Side-chain swaps in a nanobody against an Acinetobacter NIPSNAP family protein

The target is a NIPSNAP family protein from Acinetobacter, possibly a single domain of it, and the binder is a nanobody (VHH). All structures and binding effects described here are predictions, not measurements.

Target sequence: MIYQLRIYTLKSKEAAQTYLKIWEKHVESLSKFNIKTHAVYLDQATECQVIALVSYEDRSDPNEVTKQYMNSSEFHKDMKGFDFSNFINVEEKILIESSFKLSN

Starting nanobody: EVQLVESGGGLVQAGGSLRLSCAASGFTLSDNLKYWYRQAPGKEREWVAAIVNDTYPEYADSVKGRFTISRDNSKNTVYLQMNSLKPEDTAVYYCNVVKILPGLKFEQYWGQGTQVTVSS

The two are predicted to dock like this:
């Protein structure tokens, strides 16, 4: 799998809480596009960042799959008109999985 | 230069209709996310409608069944048909376009707005 860390910086704690709630819906809608969600967090220090770890199928193009998702009815229903002006910044990193396995 | 220009606002009595237009220049609407928002005096801007995949509209609960979003690609224009207008629909209506970019980035564009006033 191709792993990606996503860091969404929102303009306020309220916007971040709203976007975190939207992510409950995104977990399901992303899966319809073969994007698996592994974790979703809120930054403790500011409470203005939503942080998600996702993965794509091997040989996928993350940019193309994400563009298809964001143009979908599923994405728009999740967002329910959430204003894009609430986002100050979005950062992402494509990750290489380590060779060791985590204990359960 | 990218521009969005709204038109079609005005004064109308309750129960009446208006059709708003948002004409785009400097880019093609068909490849972008398209929204209508409104803002009443002293209130936060609220979402009204979206057109998704050029096929599926979405609406705020307060306007469902009364408002219809559509587009005409040959005129590079998105529309909002507003029927059965109520005084609570009084607001400045804004066209918003969002362009999705690689790396989860985006650009957004706003028109200057068009006033809709619904008298009782």
């Amino acid at each position: 799998m191709i792993y990606q860390l996503r860091i969404y910086t929102l303009k306020s704690k309220e916007a971040a809480q709203t976007y975190l709630k939207i992510w409950e819906k995104h977990v399901e809608s992303l899966s319809k596009f073969n994007i698996k969600t592994h974790a979703v967090y809120l930054d403790q220090a500011t409470e203005c960042q939503v942080i998600a770890l996702v993965s794509y199928e091997d040989r996928s193009d993350p940019n193309e799959v994400t563009k298809q998702y964001m143009n979908s009815s599923e994405f728009h229903k999740d967002m329910k008109g959430f204003d894009f002006s609430n986002f100050i910044n979005v950062e992402e990193k494509i990750l290489i999985e380590s060779s060791f396995k985590l204990s359960n | 230069e990218v521009q969005l220009v709204e038109s079609g606002g005005g004064l109308v009595q309750a129960g009446g209709s208006l059709r708003l237009s948002c004409a785009a220049s400097g880019f093609t609407l068909s490849d972008n996310l398209k929204y209508w928002y409104r803002q009443a005096p002293g209130k936060e801007r609220e979402w009204v409608a979206a057109i998704v995949n050029d096929t599926y509209p979405e609406y705020a609960d307060s306007v469902k069944g009364r408002f219809t979003i559509s587009r005409d690609n040959s005129k590079n224009t998105v529309y909002l048909q507003m029927n059965s207008l109520k005084p609570e629909d009084t607001a400045v209506y804004y066209c918003n376009v969002v362009k999705i970019l690689p790396g989860l980035k985006f650009e957004q564009y706003w028109g200057q707005g068009t006033q809709v006033t619904v008298s009782s």

The site combines helices, loops and strands. The target's Met70, Phe84 and Phe87 offer nonpolar surface, flanked by His76, Lys80 and Asp83 along one stretch and by the strand residues Arg6, Val90 and Glu92 along another. The nanobody reaches the site with all three CDR loops and part of its framework. Numbering is sequential along each chain, and each variant is built on the best design so far, called the working design.

Variant 1. Modelling Q108N suggests better binding to the target. In CDR3, Gln108 lies against the target's Phe84 and hydrogen-bonds to Ser85. Asn108, one methylene shorter, keeps the bond but gives up the Phe84 contact. The shorter amide may hold that bond at less cost in flexibility. The swap is kept.

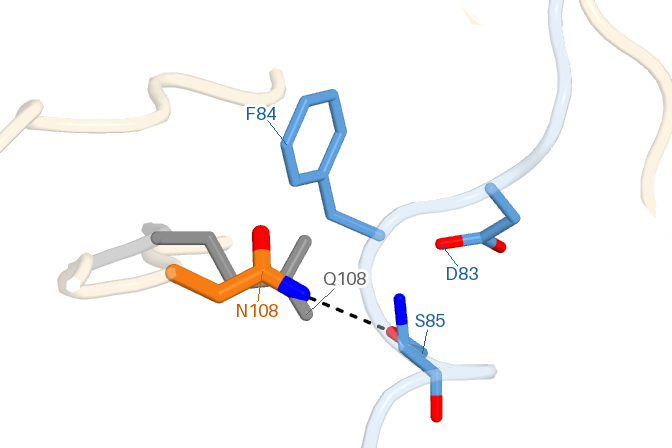
Q108N beside the target's Asp83, Phe84 and Ser85, with the old side chain gray, the new one orange and target residues blue. Each close-up shows one of several predicted models, with close polar atoms joined by dashes; the discussion ignores those that don't recur across predictions.

Variant 2. The binder with E58D is a stronger predicted hit than the working design. Glu58, in CDR2, rests against the target's His76 and Lys77, whereas Asp58 hydrogen-bonds to His76 and forms a salt bridge with Lys80. The shorter arm apparently places the same charge better, outweighing the loss of the binder's Tyr35 contact with His76 and its Tyr37 bond to the Gly81 backbone. Asp58 joins the working design.

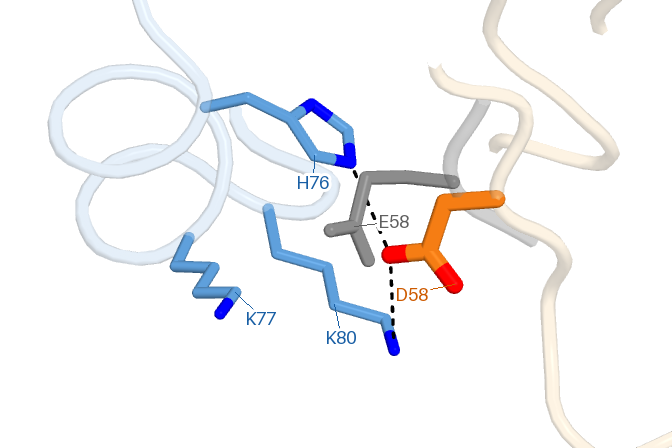
E58D with the target's His76, Lys77 and Lys80.

Variant 3. Y35L with D58E is expected to make the binder far less potent at binding the target. In CDR1, Tyr35 meets the target's Phe84, but Leu35 finds no steady partner. Glu58 returns to His76 and Lys77 without the hydrogen bond or salt bridge. That reversal undoes the previous gain and probably explains part of the drop, while the share due to leucine is unknown. Neither swap is kept.

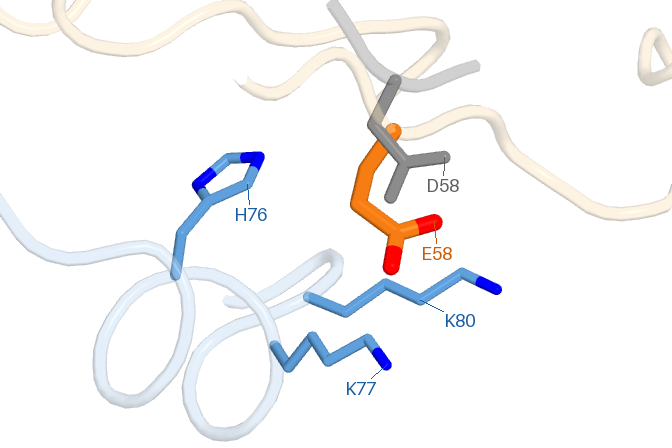
D58E with the target's His76, Lys77 and Lys80.

Variant 4. Against the target, the variant with G103P and N108R performs far worse in prediction than the working design. In CDR3, Gly103 hydrogen-bonds through its backbone to the target's Asn63; proline, which has no backbone NH, touches Glu92 instead. Arg108 lies along Phe84 and Ser85 without the hydrogen bond, and the binder's Arg45 loses its salt bridge to Asp83. Either swap could be responsible, and both are dropped.

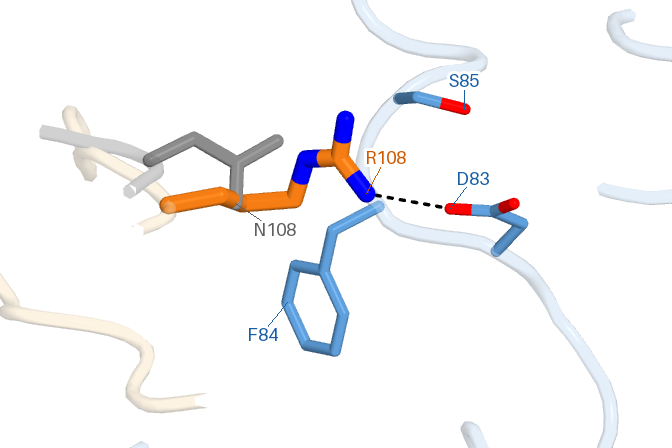
N108R with the target's Asp83, Phe84 and Ser85.

Variant 5. L33M, applied to this binder, yields a looser predicted binder. Leu33, in CDR1, sits against the target's Phe84, and methionine keeps that contact while also reaching Phe75. The contacts alone do not explain the decline, though leucine's particular shape may suit the space better. Leu33 stays.

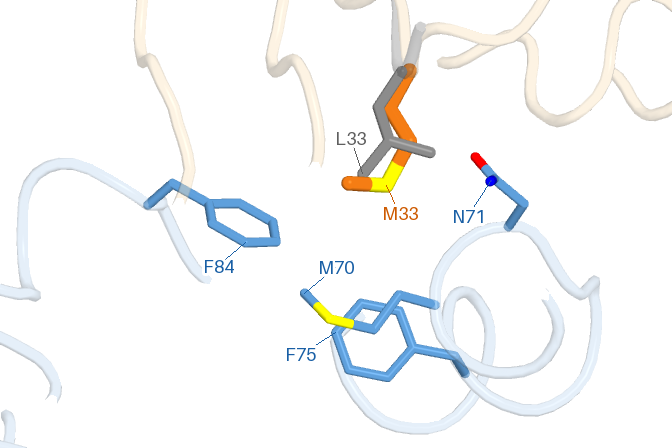
L33M among the target's Met70, Asn71, Phe75 and Phe84.

Variant 6. With L104E, predicted binding goes down. Leu104, in CDR3, nestles among the target's Arg6, Thr66, Val90 and Glu92. Glutamate gains a salt bridge to Arg6 and a hydrogen bond to Tyr8, but it also brings its negative charge close to Glu92. Repulsion and the cost of stripping water from a carboxylate plausibly exceed the value of the new bonds, and the swap is discarded.

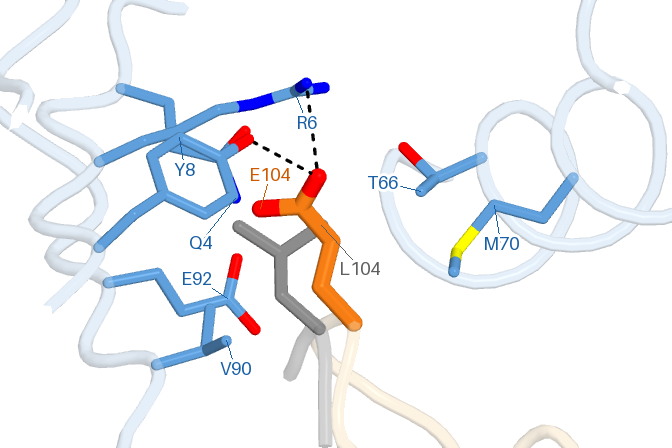
L104E among the target's Arg6, Tyr8, Thr66, Met70, Val90 and Glu92.

Variant 7. Modelling A50I with G103D suggests poorer binding. In CDR2, Ala50 only grazes the target's His76, while isoleucine makes fuller contact. Asp103 keeps the backbone bond to Asn63 and adds another hydrogen bond to it, but sits close to the like-charged Glu92. This echoes the repulsion suspected for Glu104, although the isoleucine cannot be excluded as a cause. Neither swap is retained.

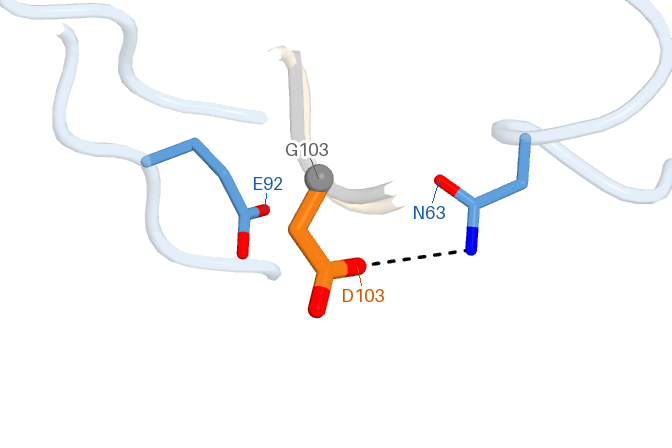
G103D with the target's Asn63 and Glu92.

Variant 8. The binder with D58G and F106Y is a much weaker predicted hit. Glycine has no side chain with which to hold the target's His76 and Lys80. In CDR3, Tyr106 preserves the phenylalanine's contacts with Phe84 and Phe87 and adds a hydrogen bond to the Phe87 backbone. Losing Asp58 is the likelier cause, but the tyrosine is not tested alone. The working design is unchanged.

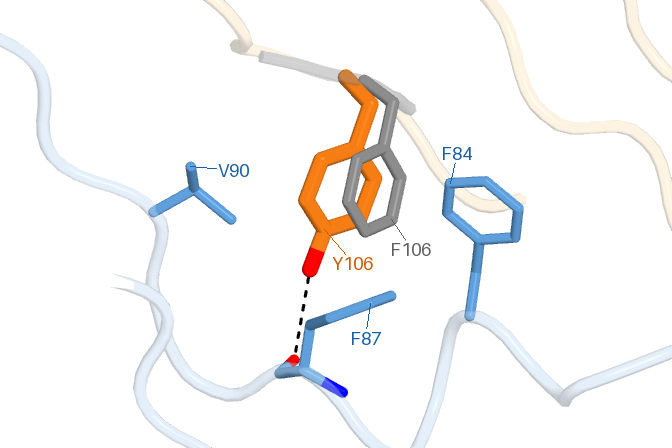
F106Y with the target's Phe84, Phe87 and Val90.

Variant 9. D58N with K105I is predicted to leave the binder far less potent at binding. No reliable bound arrangement emerges, so the new contacts are unknown. Asparagine resembles Asp58 in shape but lacks the charge for a salt bridge with the target's Lys80. Isoleucine replaces a CDR3 lysine that hydrogen-bonds to the Val90 backbone. Either change could matter, and both are set aside.

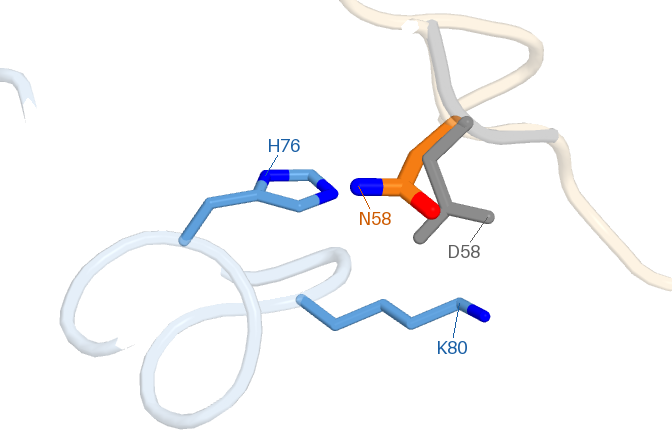
D58N near the target's His76 and Lys80, with the variant laid onto the earlier design's pose.

Variant 10. Against the target, the variant with V52S and I100K is computed to perform far worse. Val52, in CDR2, contacts the target's Ser72 and His76, whereas serine merely brushes His76. In CDR3, Lys100 keeps the isoleucine's contact with Met70 and adds hydrogen bonds to the Met70 backbone and to Asn71, while the binder's Asp58 loses its bond to His76. Trading two nonpolar side chains for polar ones may cost more than the new bonds return. Both are dropped.

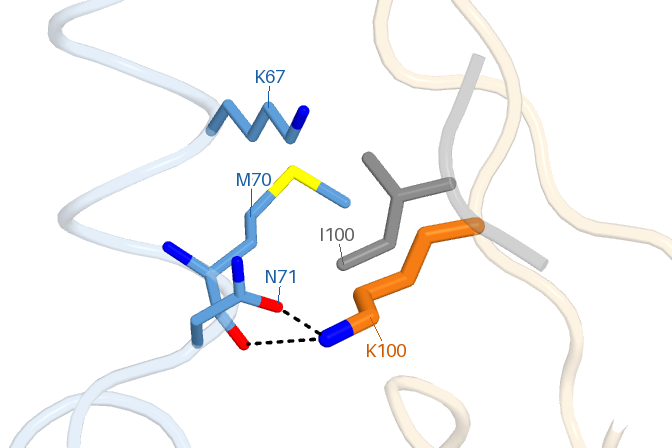
I100K with the target's Lys67, Met70 and Asn71.

Variant 11. L33I yields a looser binder in the model. Isoleucine branches closer to the backbone than leucine and meets the target's Phe75 instead of Phe84, while the binder's Asp58 again loses its bond to His76. Taken with the methionine result, this suggests that position 33 needs a specific shape as well as hydrophobicity. Leucine remains.

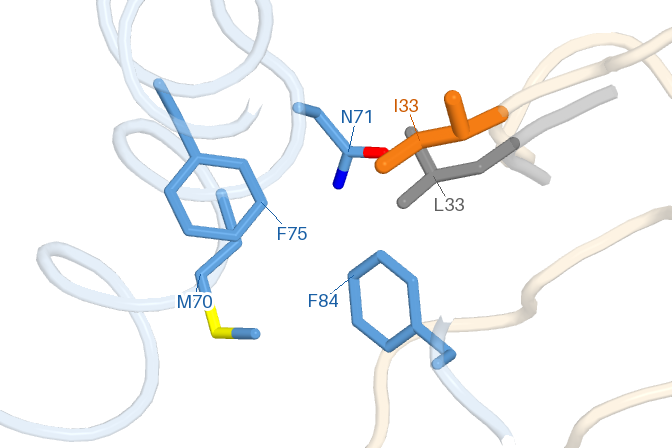
L33I among the target's Met70, Asn71, Phe75 and Phe84.

Variant 12. With V98L, expected binding falls. Both valine and leucine at this CDR3 position touch the target's Phe84, but with the larger residue the binder's Leu33 loses its own contact with that ring. The extra bulk seems to crowd a closely fitted cluster, and Val98 is retained.

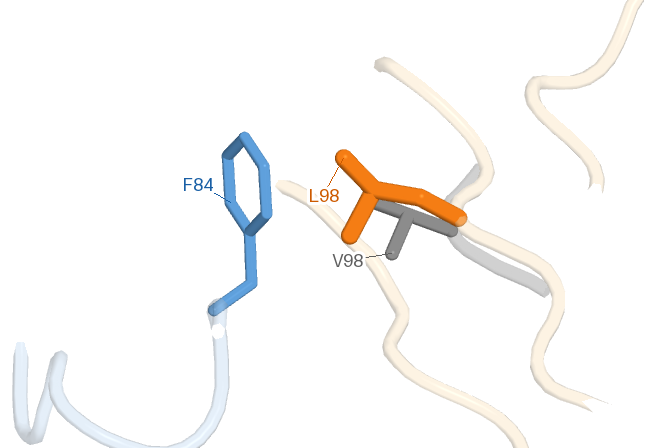
V98L beside the target's Phe84.

Variant 13. Modelling D31G with L104P suggests better binding. In CDR1, Asp31 scarcely reaches the target's Asn71, whereas Gly31 makes a backbone hydrogen bond to it. Pro104 keeps the contacts with Arg6, Val90 and Glu92 but lets go of Thr66. The binder's Phe106 now reaches Val90, while Lys105 loses its bond to that residue's backbone. Glycine may let CDR1 settle closer, and proline may stiffen CDR3 without adding charge, but their contributions cannot be separated. Both enter the working design.

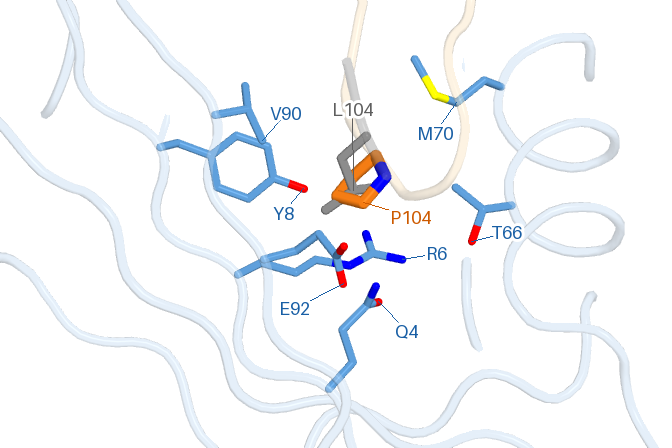
L104P among the target's Arg6, Tyr8, Thr66, Val90 and Glu92.

Variant 14. The binder with Y35H and P102Q is a predicted hit comparable to the working design. His35 keeps the tyrosine's contact with the target's Phe84, which leucine did not, hinting that a flat ring suits this position. In CDR3, Gln102 lies against Asn63, which proline hardly touched. With no clear net gain, neither swap is adopted.

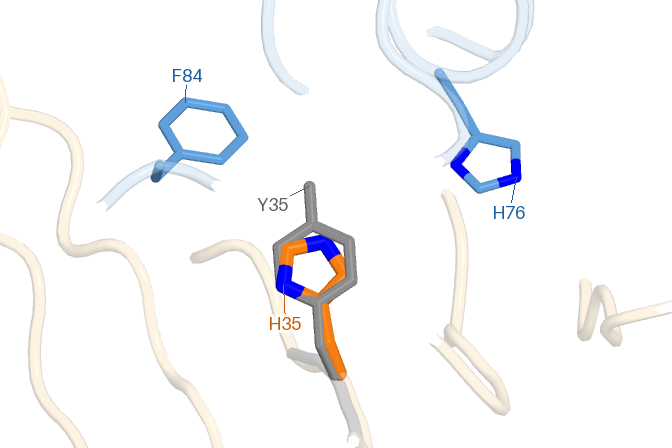
Y35H with the target's His76 and Phe84.

Variant 15. K105R is expected to leave the binder about equally potent at binding. Lysine and arginine both rest against the target's Val90, and the guanidinium group finds no new partner. Either long basic side chain appears to serve, so Lys105 stays.

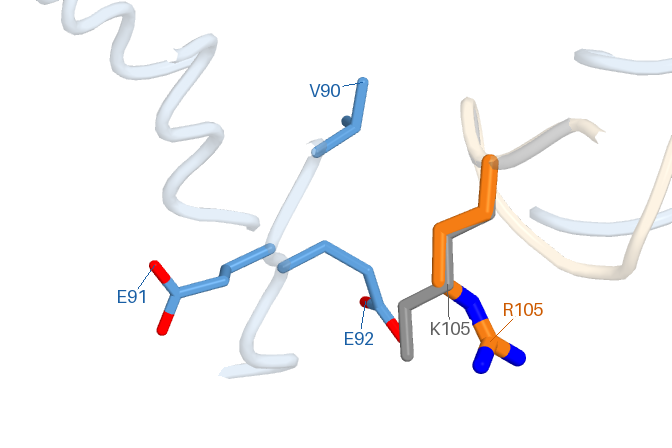
K105R with the target's Val90, Glu91 and Glu92.

Variant 16. Against the target, the variant with D58L and N108H performs far worse in prediction. The model settles on no dependable complex, so the new contacts cannot be read. Leucine cannot form Asp58's polar bonds to the target's His76 and Lys80, and histidine is bulkier than the asparagine that fits beside Phe84 and Ser85. Both swaps alter positions improved earlier, and neither is kept.

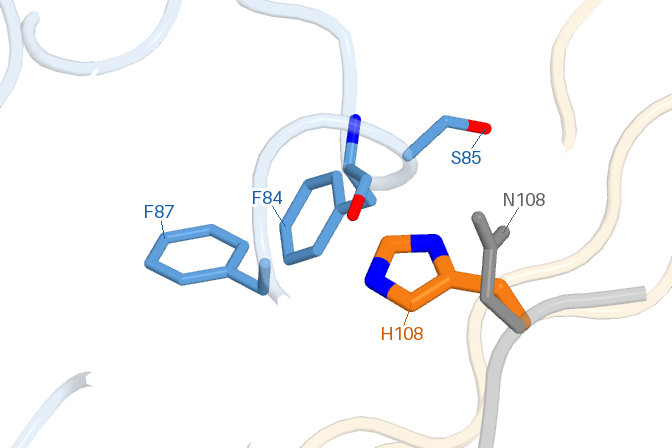
N108H near the target's Phe84, Ser85 and Phe87, with the variant laid onto the earlier design's pose.

The best design overall is variant 13, which carries D31G, E58D, L104P and Q108N. It is predicted to bind far better than the starting nanobody, and its interface is modelled with confidence.

Final nanobody: EVQLVESGGGLVQAGGSLRLSCAASGFTLSGNLKYWYRQAPGKEREWVAAIVNDTYPDYADSVKGRFTISRDNSKNTVYLQMNSLKPEDTAVYYCNVVKILPGPKFENYWGQGTQVTVSS

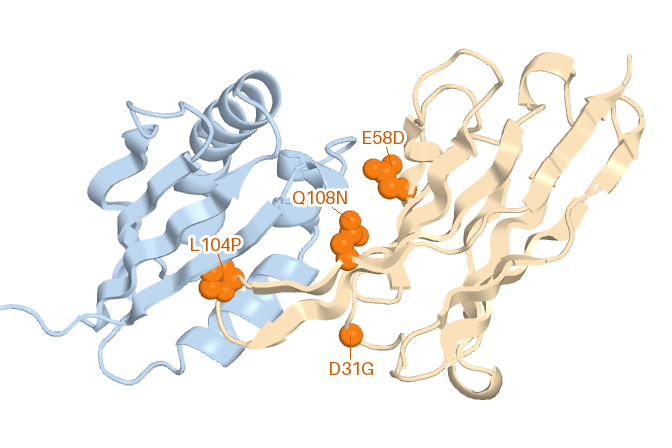
The whole final complex, with the target pale blue, the binder pale orange and the side chains that differ from the start as orange spheres.

For this target, the predictions favor a closely fitted nonpolar cluster around its Phe84, supplied by the binder's Leu33, Val98, Phe106 and a ring at position 35. The binder's Val52 and Ile100 extend the nonpolar contact to the target's His76 and Met70. Around this center, the predictions favor short, well-placed polar groups: Asp58 for the target's His76 and Lys80, and Asn108 for Ser85. Every variant that gives up Asp58 fares far worse, although each also carries another swap. The framework's Arg45 pairs with the target's Asp83, and Gly103 bonds through its backbone to Asn63. Gly31 and Pro104 are favored as a pair.

The predictions argue against reshaping Leu33, enlarging Val98, making positions 52 and 100 polar together, or placing an acid near the target's Glu92. Extra hydrogen bonds alone are a poor guide, since several variants gain them and still lose predicted affinity.